A single glutamate stood out on a helix of the target, the only acidic residue in a patch rich in leucines and other uncharged side chains. The target was a haloacid dehalogenase-like hydrolase domain-containing protein from Trebouxiophyceae, possibly just one domain of it, and the binder was a nanobody. All structures and changes in binding were predictions, not measurements.

Target sequence: MDGTLTVPVIDFAEMRRRVNIPAGDLLDVIAGWPAEKQDRAKKIIEEVEDEALAKMALNPGVVELCTLLDTMKIPRALLTRNTSKAVQYFHDQHFLAHLLPAFTPALARDFKPYKPSPAAVLHICKEWGISPTDAVVIGDSAKDDVVCGNRAGAATILLHETGGSAEEIGLSGEEVPTFIARSLHEVAVLLKEKFDMRPNGQD

Starting nanobody, numbered sequentially rather than by an antibody scheme: QVQLQESGGGLVQPGGSLRLSCAASGSISGYGIMGWYRQAPGKQREPVAISVLGLPPKYAEPVKGRFTISRDNAQNKVYLQMNSLKPEDTAVYYCWLEKSFSDEESWGQGTQVTVSS

The two are predicted to dock like this:
């Protein structure tokens, strides 16, 4: 969600200051703390995330891409580590404002295991009644989104502002996407030109 | 960035029709998203109709089948045809444009529509 659909606005430095974790993975460090300290840290993280929600803005091309998919009757799902509250706010405040239906399904922080596990993509494909080979995963993280999609057997598009080939940006193995796009405009072009965009159903 | 000016608002009886017009100060051919929003007294601004160039328009449920959005690139105008008007449609109506695949947008000044017997 952040970086792909919205401009990233979370102040991670402030989050680290408020929870007193200057280095390391925030969630891993918190997991090693006593339960009371974990609860306090989680509330602080929520406060920072809530402040970022008030600043949320859509990336250019979200309205166009989602409108194109909806017009062609192609299902679209959301997979994010954001909370269900953040996903609901996103749908209500940014999609409703453009008359866009919510992503269905929308898998938030309570769905496990997380990316790069393919579990969420496989779950979405099962719900839609399609093979993962008929799905495309679009994201801005090679290690999470691209690996997740590749492990599921889906096509992958990496959103990377500077673009280039996988070799030029240092990607190898499971991090190599099917395509790289610099913007959601390029994603829309790729979907129209390189994929068979037909509604999931008979023929 | 274009400047937008709405016109065609006014007082109309329930069941009546109005056509809102939105004149742009320059070419609108680069604006791939257009819309109309409205704000009733004491309420937040809400979308009424949104059109992405080359795709069918979308409408809010209360206005489906009654309102029609359109544009004229040659005259640099956007329109909202409002039929079968109801008192609930009373609001200030705003024209809105956004450039294709951009966050550059323009809002009009607003025009009052009042539906009353």
């Amino acid at each position: 969600m952040d970086g792909t659909l919205t401009v990233p606005v979370i102040d991670f430095a402030e989050m680290r200051r408020r929870v007193n974790i200057p280095a390391g993975d925030l969630l891993d460090v918190i997991a090693g703390w006593p339960a009371e300290k974990q609860d306090r840290a989680k509330k602080i993280i929520e406060e920072v995330e809530d402040e970022a929600l008030a600043k949320m803005a859509l990336n250019p091309g979200v309205v166009e891409l989602c409108t194109l998919l909806d017009t062609m009757k192609i299902p679209r799902a959301l997979l994010t580590r954001n909370t269900s509250k953040a996903v609901q706010y996103f749908h209500d405040q940014h999609f409703l404002a453009h008359l866009l239906p919510a992503f269905t399904p929308a898998l938030a922080r309570d769905f496990k295991p997380y990316k790069p596990s393919p579990a969420a993509v496989l779950h979405i494909c099962k719900e839609w009644g399609i093979s993962p080979t008929d799905a495309v995963v679009i994201g801005d993280s090679a290690k999470d989104d691209v690996v997740c999609g590749n492990r599921a057997g889906a096509a992958t598009i990496l959103l990377h502002e500077t673009g280039g080939s996988a070799e030029e940006i240092g990607l190898s193995g499971e991090e190599v996407p099917t395509f790289i796009a610099r913007s959601l405009h390029e994603v829309a072009v790729l979907l129209k030109e390189k994929f068979d965009m037909r509604p999931n159903g008979q023929d | 960035q274009v400047q937008l000016q709405e016109s065609g608002g006014g007082l109309v009886q329930p069941g009546g029709s109005l056509r809102l017009s939105c004149a742009a100060s320059g070419s609108i051919s680069g604006y791939g998203i257009m819309g109309w929003y409205r704000q009733a007294p004491g309420k937040q601004r809400e979308p009424v109709a949104i059109s992405v160039l080359g795709l069918p328009p979308k409408y809010a449920e209360p206005v489906k089948g009654r309102f029609t959005i359109s544009r004229d690139n040659a005259q640099n105008k956007v329109y909202l045809q409002m039929n079968s008007l109801k008192p609930e449609d009373t609001a200030v109506y705003y024209c809105w444009l956004e450039k294709s695949f951009s966050d550059e947008e323009s809002w009009g000044q607003g025009t009052q529509v009042t539906v009353s017997s």

## Trial 1: Positions 33, 58 and 102

Changing the nanobody's Ile33 to Glu, Lys58 to Arg and Ser102 to Gly, one mutation in each CDR, gave a poorer predicted binder. Neither this variant nor the starting design was placed reliably on the target, so contacts could not explain the difference.

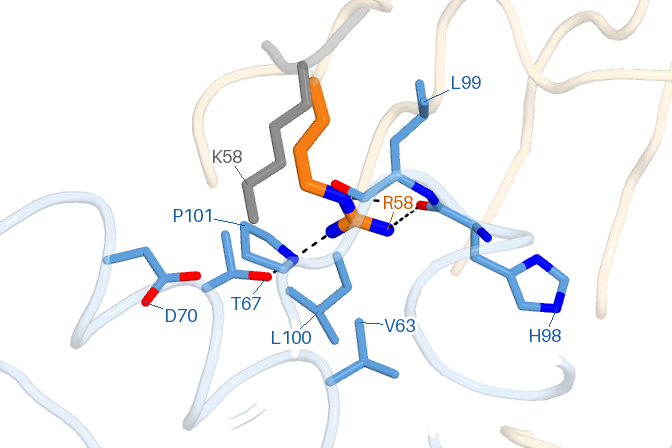
Lys58 to Arg near target Thr67, His98 and Leu99, with the old side chain gray, the new one orange and target residues blue. The close-ups each come from a single predicted structure, whose polar contacts are dashed; a bond that most other predictions lack is treated as absent in the text.

## Trial 2: Position 33

Ile33 to Lys, in CDR1, was a predicted loss. A branched hydrocarbon became a long, positively charged side chain, and the binding mode remained uncertain.

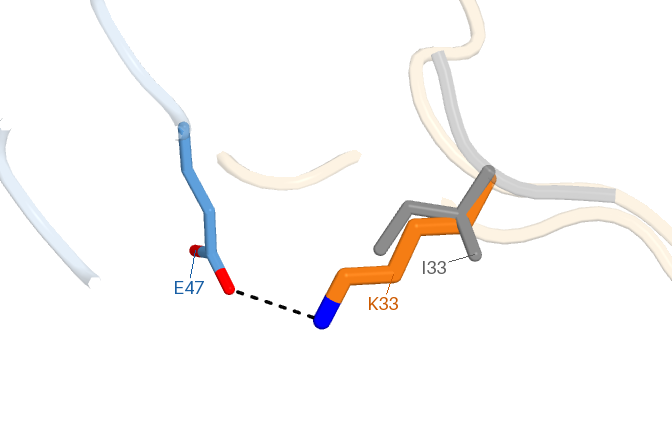
Ile33 to Lys near target Glu47, with the old binder overlaid on the new pose.

## Trial 3: Positions 56, 59 and 98

Pro56 to Gln and Tyr59 to Phe in CDR2, with Glu98 to Asp in CDR3, were inferior by the score. There was still no dependable interface from which to read a cause.

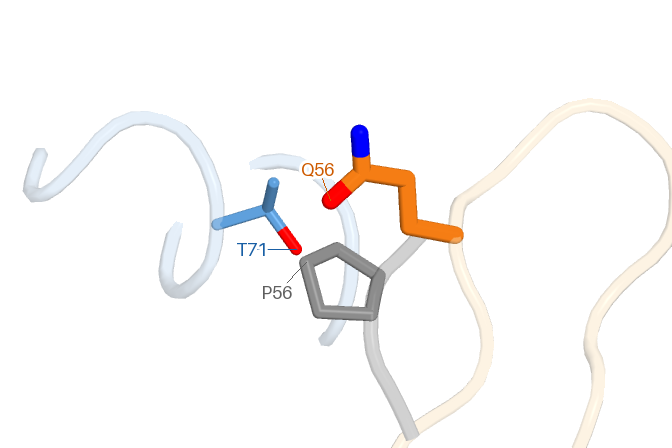
Pro56 to Gln near target Thr71.

## Trial 4: Position 100

Ser100 to Arg was predicted to be damaging. It added bulk and charge to CDR3 without settling the nanobody's position, and the starting design remained the parent sequence.

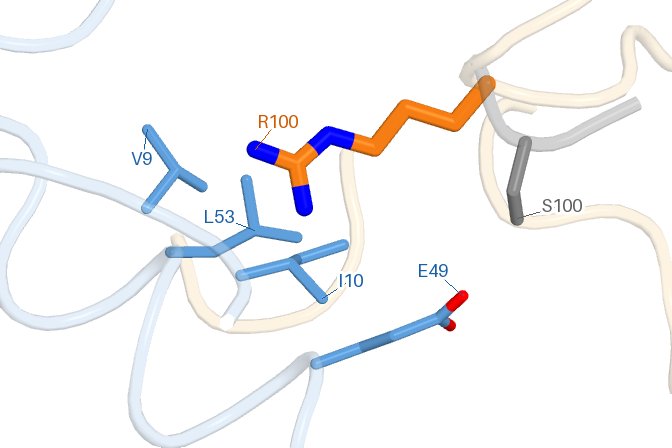
Ser100 to Arg near target Val9, Ile10, Glu49 and Leu53, with the old binder overlaid on the new pose.

## Trial 5: Positions 33 and 34

Ile33 to Leu and Met34 to Val, both in CDR1, produced a better predicted binder. A credible pose emerged, with Leu33 against Val63 and Glu64 of the target helix, while Val34 made no consistent contact. Leucine branches farther from the backbone than isoleucine and may have fitted this surface better, although Val34 could have helped indirectly. Both mutations were carried forward.

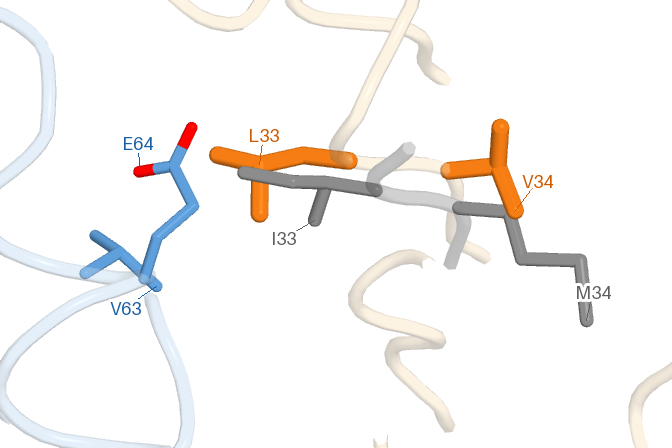
Ile33 to Leu and Met34 to Val, with target Val63 and Glu64.

## Trial 6: Position 101

Phe101 to Trp, in CDR3, brought a large predicted gain. The phenylalanine had rested only on target His185. The tryptophan reached target Gly61, Glu64, Leu65, Leu184, His185 and Ala188, and its backbone formed a hydrogen bond to Glu64. Its larger ring system probably filled space between two helices that phenylalanine could not span.

Elsewhere, the nanobody's Leu53 gained contact with Glu64, and its Lys58 stopped packing against target Thr67. The nanobody's Glu98 also came close to Glu64, pairing two negative charges. This variant became the parent sequence.

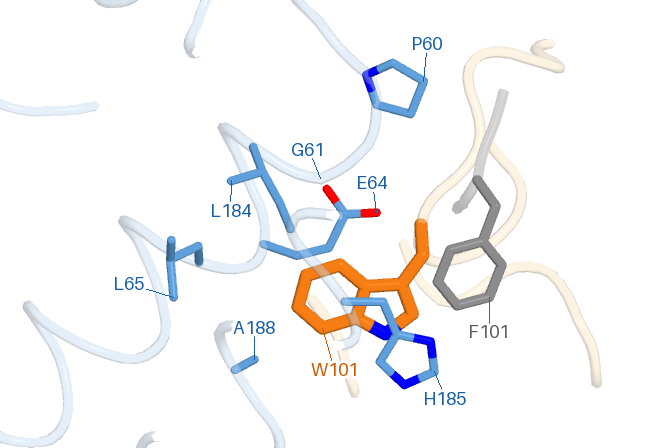
Phe101 to Trp among target Gly61, Glu64, Leu65, Leu184, His185 and Ala188.

## Trial 7: Position 58

Lys58 to Arg, in CDR2, made a much poorer predicted binder. The lysine had hydrogen-bonded to target Thr67 and the backbone of target His98, and lain against target Leu99. Arginine kept all this, adding packing on target Thr67 and Leu100 and a bond to the Leu99 backbone. Even the close approach of nanobody Glu98 to target Glu64 disappeared. These apparently favorable changes did not account for the result, and the mutation was dropped.

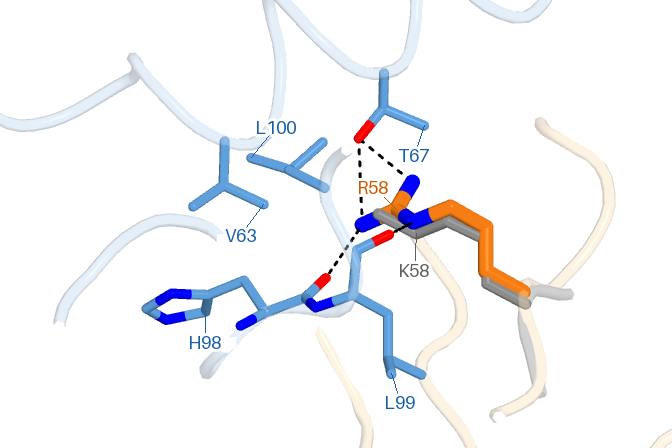
Lys58 to Arg beside target Thr67, His98, Leu99 and Leu100.

## Trial 8: Positions 58, 59 and 98

Lys58 to Arg, Tyr59 to Phe and Glu98 to Gly were together predicted to be advantageous. Arg58 made the same contacts as in trial 7, and Phe59 only grazed target Leu99, as the tyrosine had. Gly98 had no regular contact, but it removed an acid that had sat near target Glu64.

Relief of charge repulsion was plausible, although that close approach had also vanished in trial 7. Since arginine alone had done badly, one or both of its companions evidently mattered, but their effects could not be separated. All three mutations entered the parent sequence.

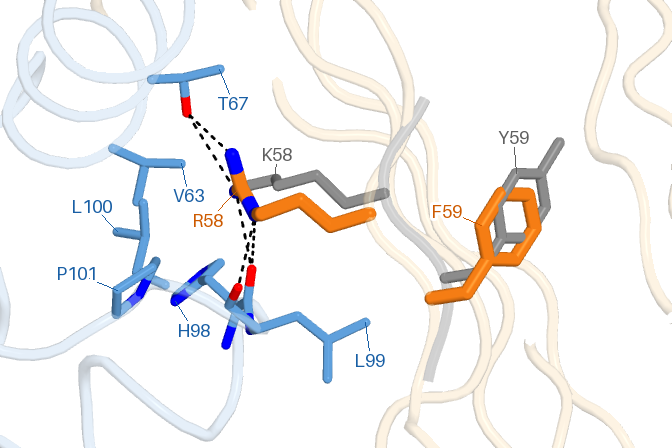
Lys58 to Arg and Tyr59 to Phe, with target Thr67, His98, Leu99 and Leu100.

## Trial 9: Position 52

Val52 to Gln, in CDR2, was far inferior by the score. Valine had sat against target Glu64 and Thr67, whereas the variant had no reliable pose. A longer, polar side chain probably suited this close packing poorly, even though both target residues have polar groups.

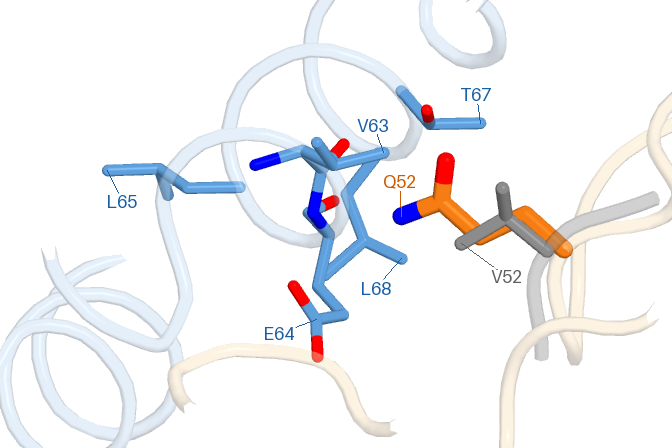
Val52 to Gln near target Glu64 and Thr67, with the variant overlaid on the earlier pose.

## Trial 10: Positions 55 and 101

Leu55 to Ile with Trp101 to Asn caused a large predicted loss. Leu55 had covered target Thr67 and Leu68, and Trp101 had stretched from target Gly61, Glu64 and Leu68 to Leu184, His185 and Ala188. The pose became uncertain. Given trial 6, replacing the large ring with a small amide was the likelier cause, though the isoleucine may have contributed.

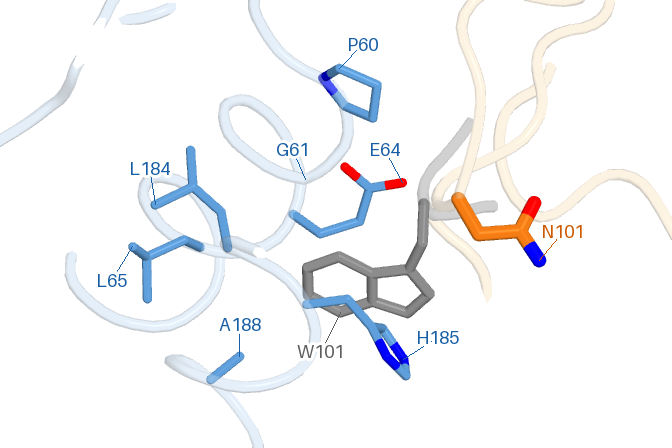
Trp101 to Asn among target Gly61, Glu64, Leu184, His185 and Ala188.

## Trial 11: Positions 58 and 103

Arg58 to Leu and Asp103 to Asn were predicted to be strongly damaging, and the nanobody could no longer be placed with confidence. Asp103 had only brushed target Pro60, while Arg58 had hydrogen-bonded to target Thr67 and the backbone of the His98–Leu99 loop. A leucine side chain cannot donate such bonds, which may explain the paired result.

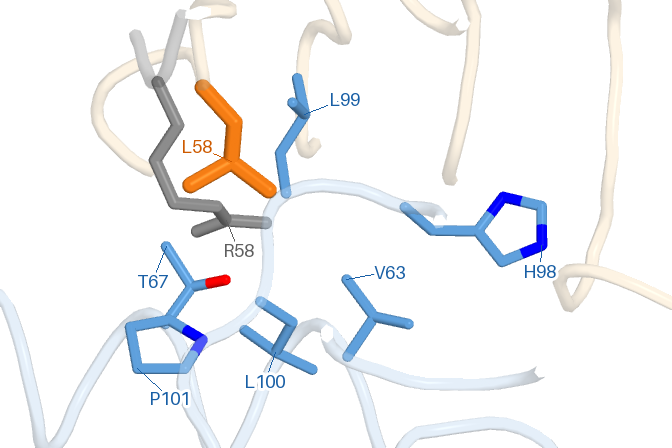
Arg58 to Leu near target Thr67, His98, Leu99 and Leu100.

## Trial 12: Positions 33, 55 and 56

Leu33 to Tyr, Leu55 to His and Pro56 to His yielded a far poorer predicted binder with no clear binding mode. The leucines had lain along the target helix from Val63 to Leu68, and the proline had scarcely reached target Thr71. Rings bearing polar groups may have fitted badly there, but no single mutation could be blamed.

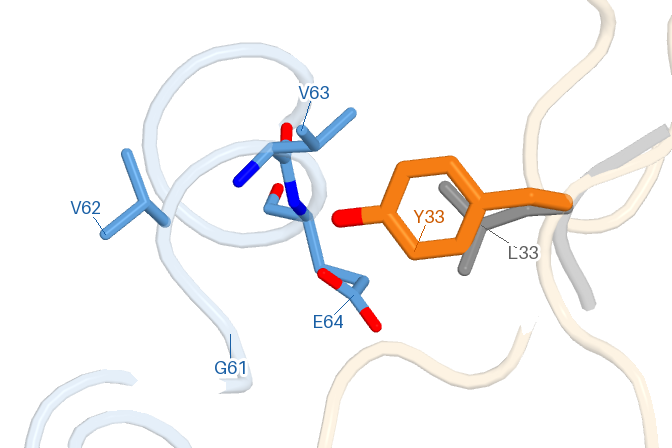
Leu33 to Tyr near target Val63 and Glu64, with the variant overlaid on the earlier pose.

## Trial 13: Position 58

Arg58 to Trp was a large predicted loss and left the pose unresolved. This lone mutation showed that bulk was no substitute for arginine. The rigid ring presumably could not reach both target Thr67 and the loop backbone with hydrogen bonds, as flexible lysine and arginine had.

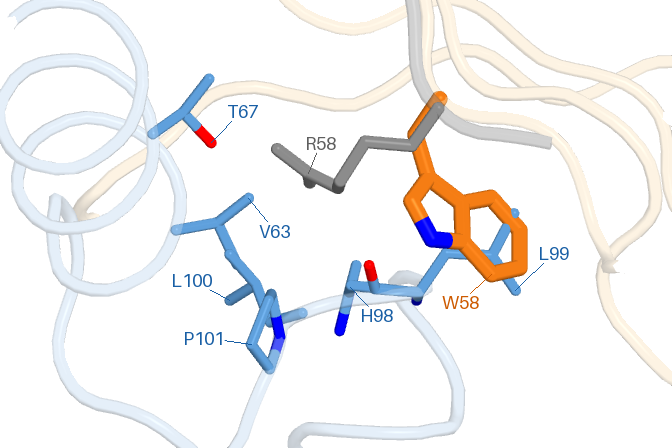
Arg58 to Trp near target Thr67, His98 and Leu99, with the variant overlaid on the earlier pose.

## Trial 14: Positions 52, 55 and 58

Val52 to Leu, Leu55 to Met and Arg58 to Tyr were markedly inferior by the score. All three original CDR2 residues had touched target Thr67, and no trustworthy pose survived their replacement. Crowding or lost hydrogen bonds could each have been responsible.

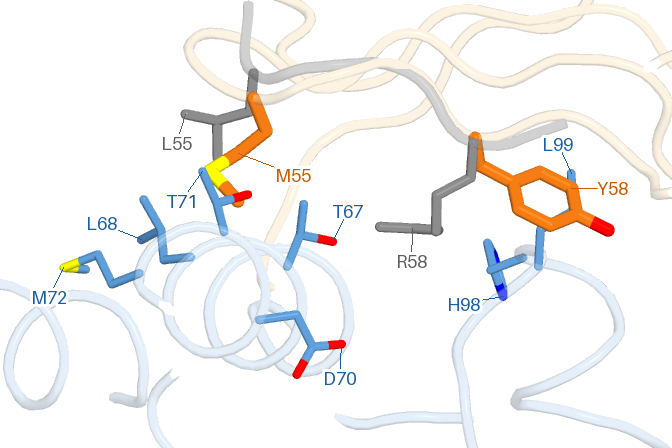
Arg58 to Tyr and Leu55 to Met near target Thr67, Leu68 and Leu99, with the variant overlaid on the earlier pose.

## Trial 15: Positions 33, 96 and 99

Leu33 to Val, Trp96 to Gln and Lys99 to Leu were predicted to be very damaging. Leu33 had met target Val63 and Glu64, Trp96 had leaned on target His98, and Lys99 had made marginal contact with Glu64. The variant's placement was doubtful, perhaps because two packing side chains shrank and a positive charge near the target's acid was removed.

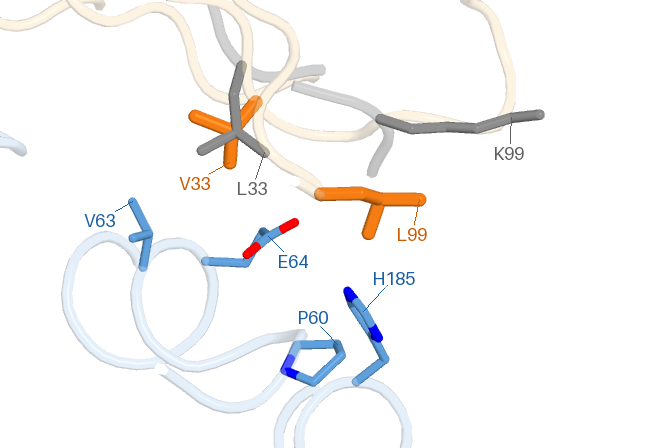
Leu33 to Val and Lys99 to Leu, with target Pro60, Val63, Glu64 and His185.

## Trial 16: Positions 50, 55 and 59

Ile50 to Pro, Leu55 to Val and Phe59 to Leu gave a much poorer predicted binder, without a convincing pose. Ile50 had nestled against target His98 and Leu99, and Leu55 against target Thr67 and Leu68, while Phe59 had hardly any contact. Proline may have distorted the backbone and valine may have been too short, but neither was tested alone.

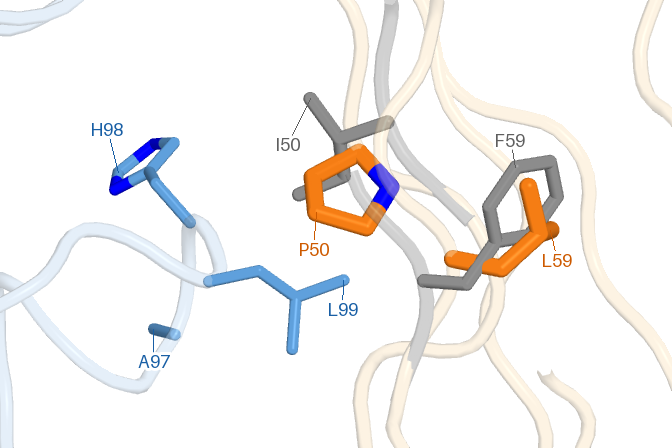
Ile50 to Pro and Phe59 to Leu near target Ala97, His98 and Leu99, with the variant overlaid on the earlier pose.

## What the predictions favored

The best design came from trial 8 and carried Leu33, Val34, Arg58, Phe59, Gly98 and Trp101. It was a far better predicted binder than the start, with a moderately confident interface.

Its sequence: QVQLQESGGGLVQPGGSLRLSCAASGSISGYGLVGWYRQAPGKQREPVAISVLGLPPRFAEPVKGRFTISRDNAQNKVYLQMNSLKPEDTAVYYCWLGKSWSDEESWGQGTQVTVSS

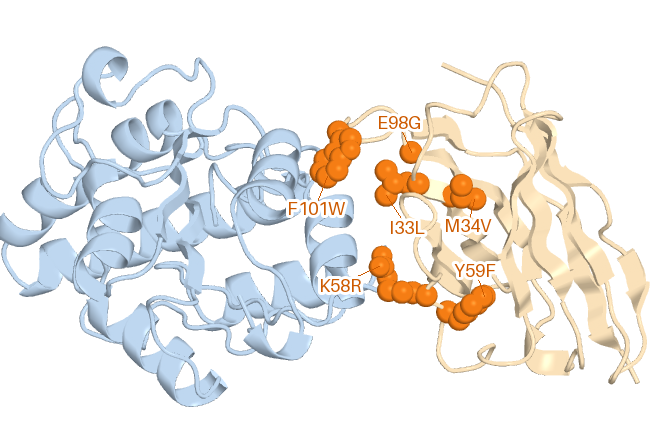
The whole final complex, with the target pale blue, the binder pale orange and side chains that differ from the start as orange spheres.

The predictions most clearly favored a large aromatic side chain at nanobody position 101, bridging the target's Glu64 and His185 helices. Along the Glu64 helix, they favored aliphatic packing from the nanobody's Leu33, Val52, Leu53 and Leu55. At the target's Ala97–Leu100 loop, the nanobody's Pro47, Ile50 and Trp96 supplied packing, and its framework Tyr37 bonded to the Ala97 backbone. Position 58 appeared to need a long, flexible hydrogen-bond donor linking that loop to target Thr67, with arginine favored only alongside Phe59 and Gly98.

The clearest things to avoid were glutamine at nanobody position 52 and tryptophan at 58. On less direct evidence, the predictions also disfavored a small side chain at 101 and an acid facing target Glu64.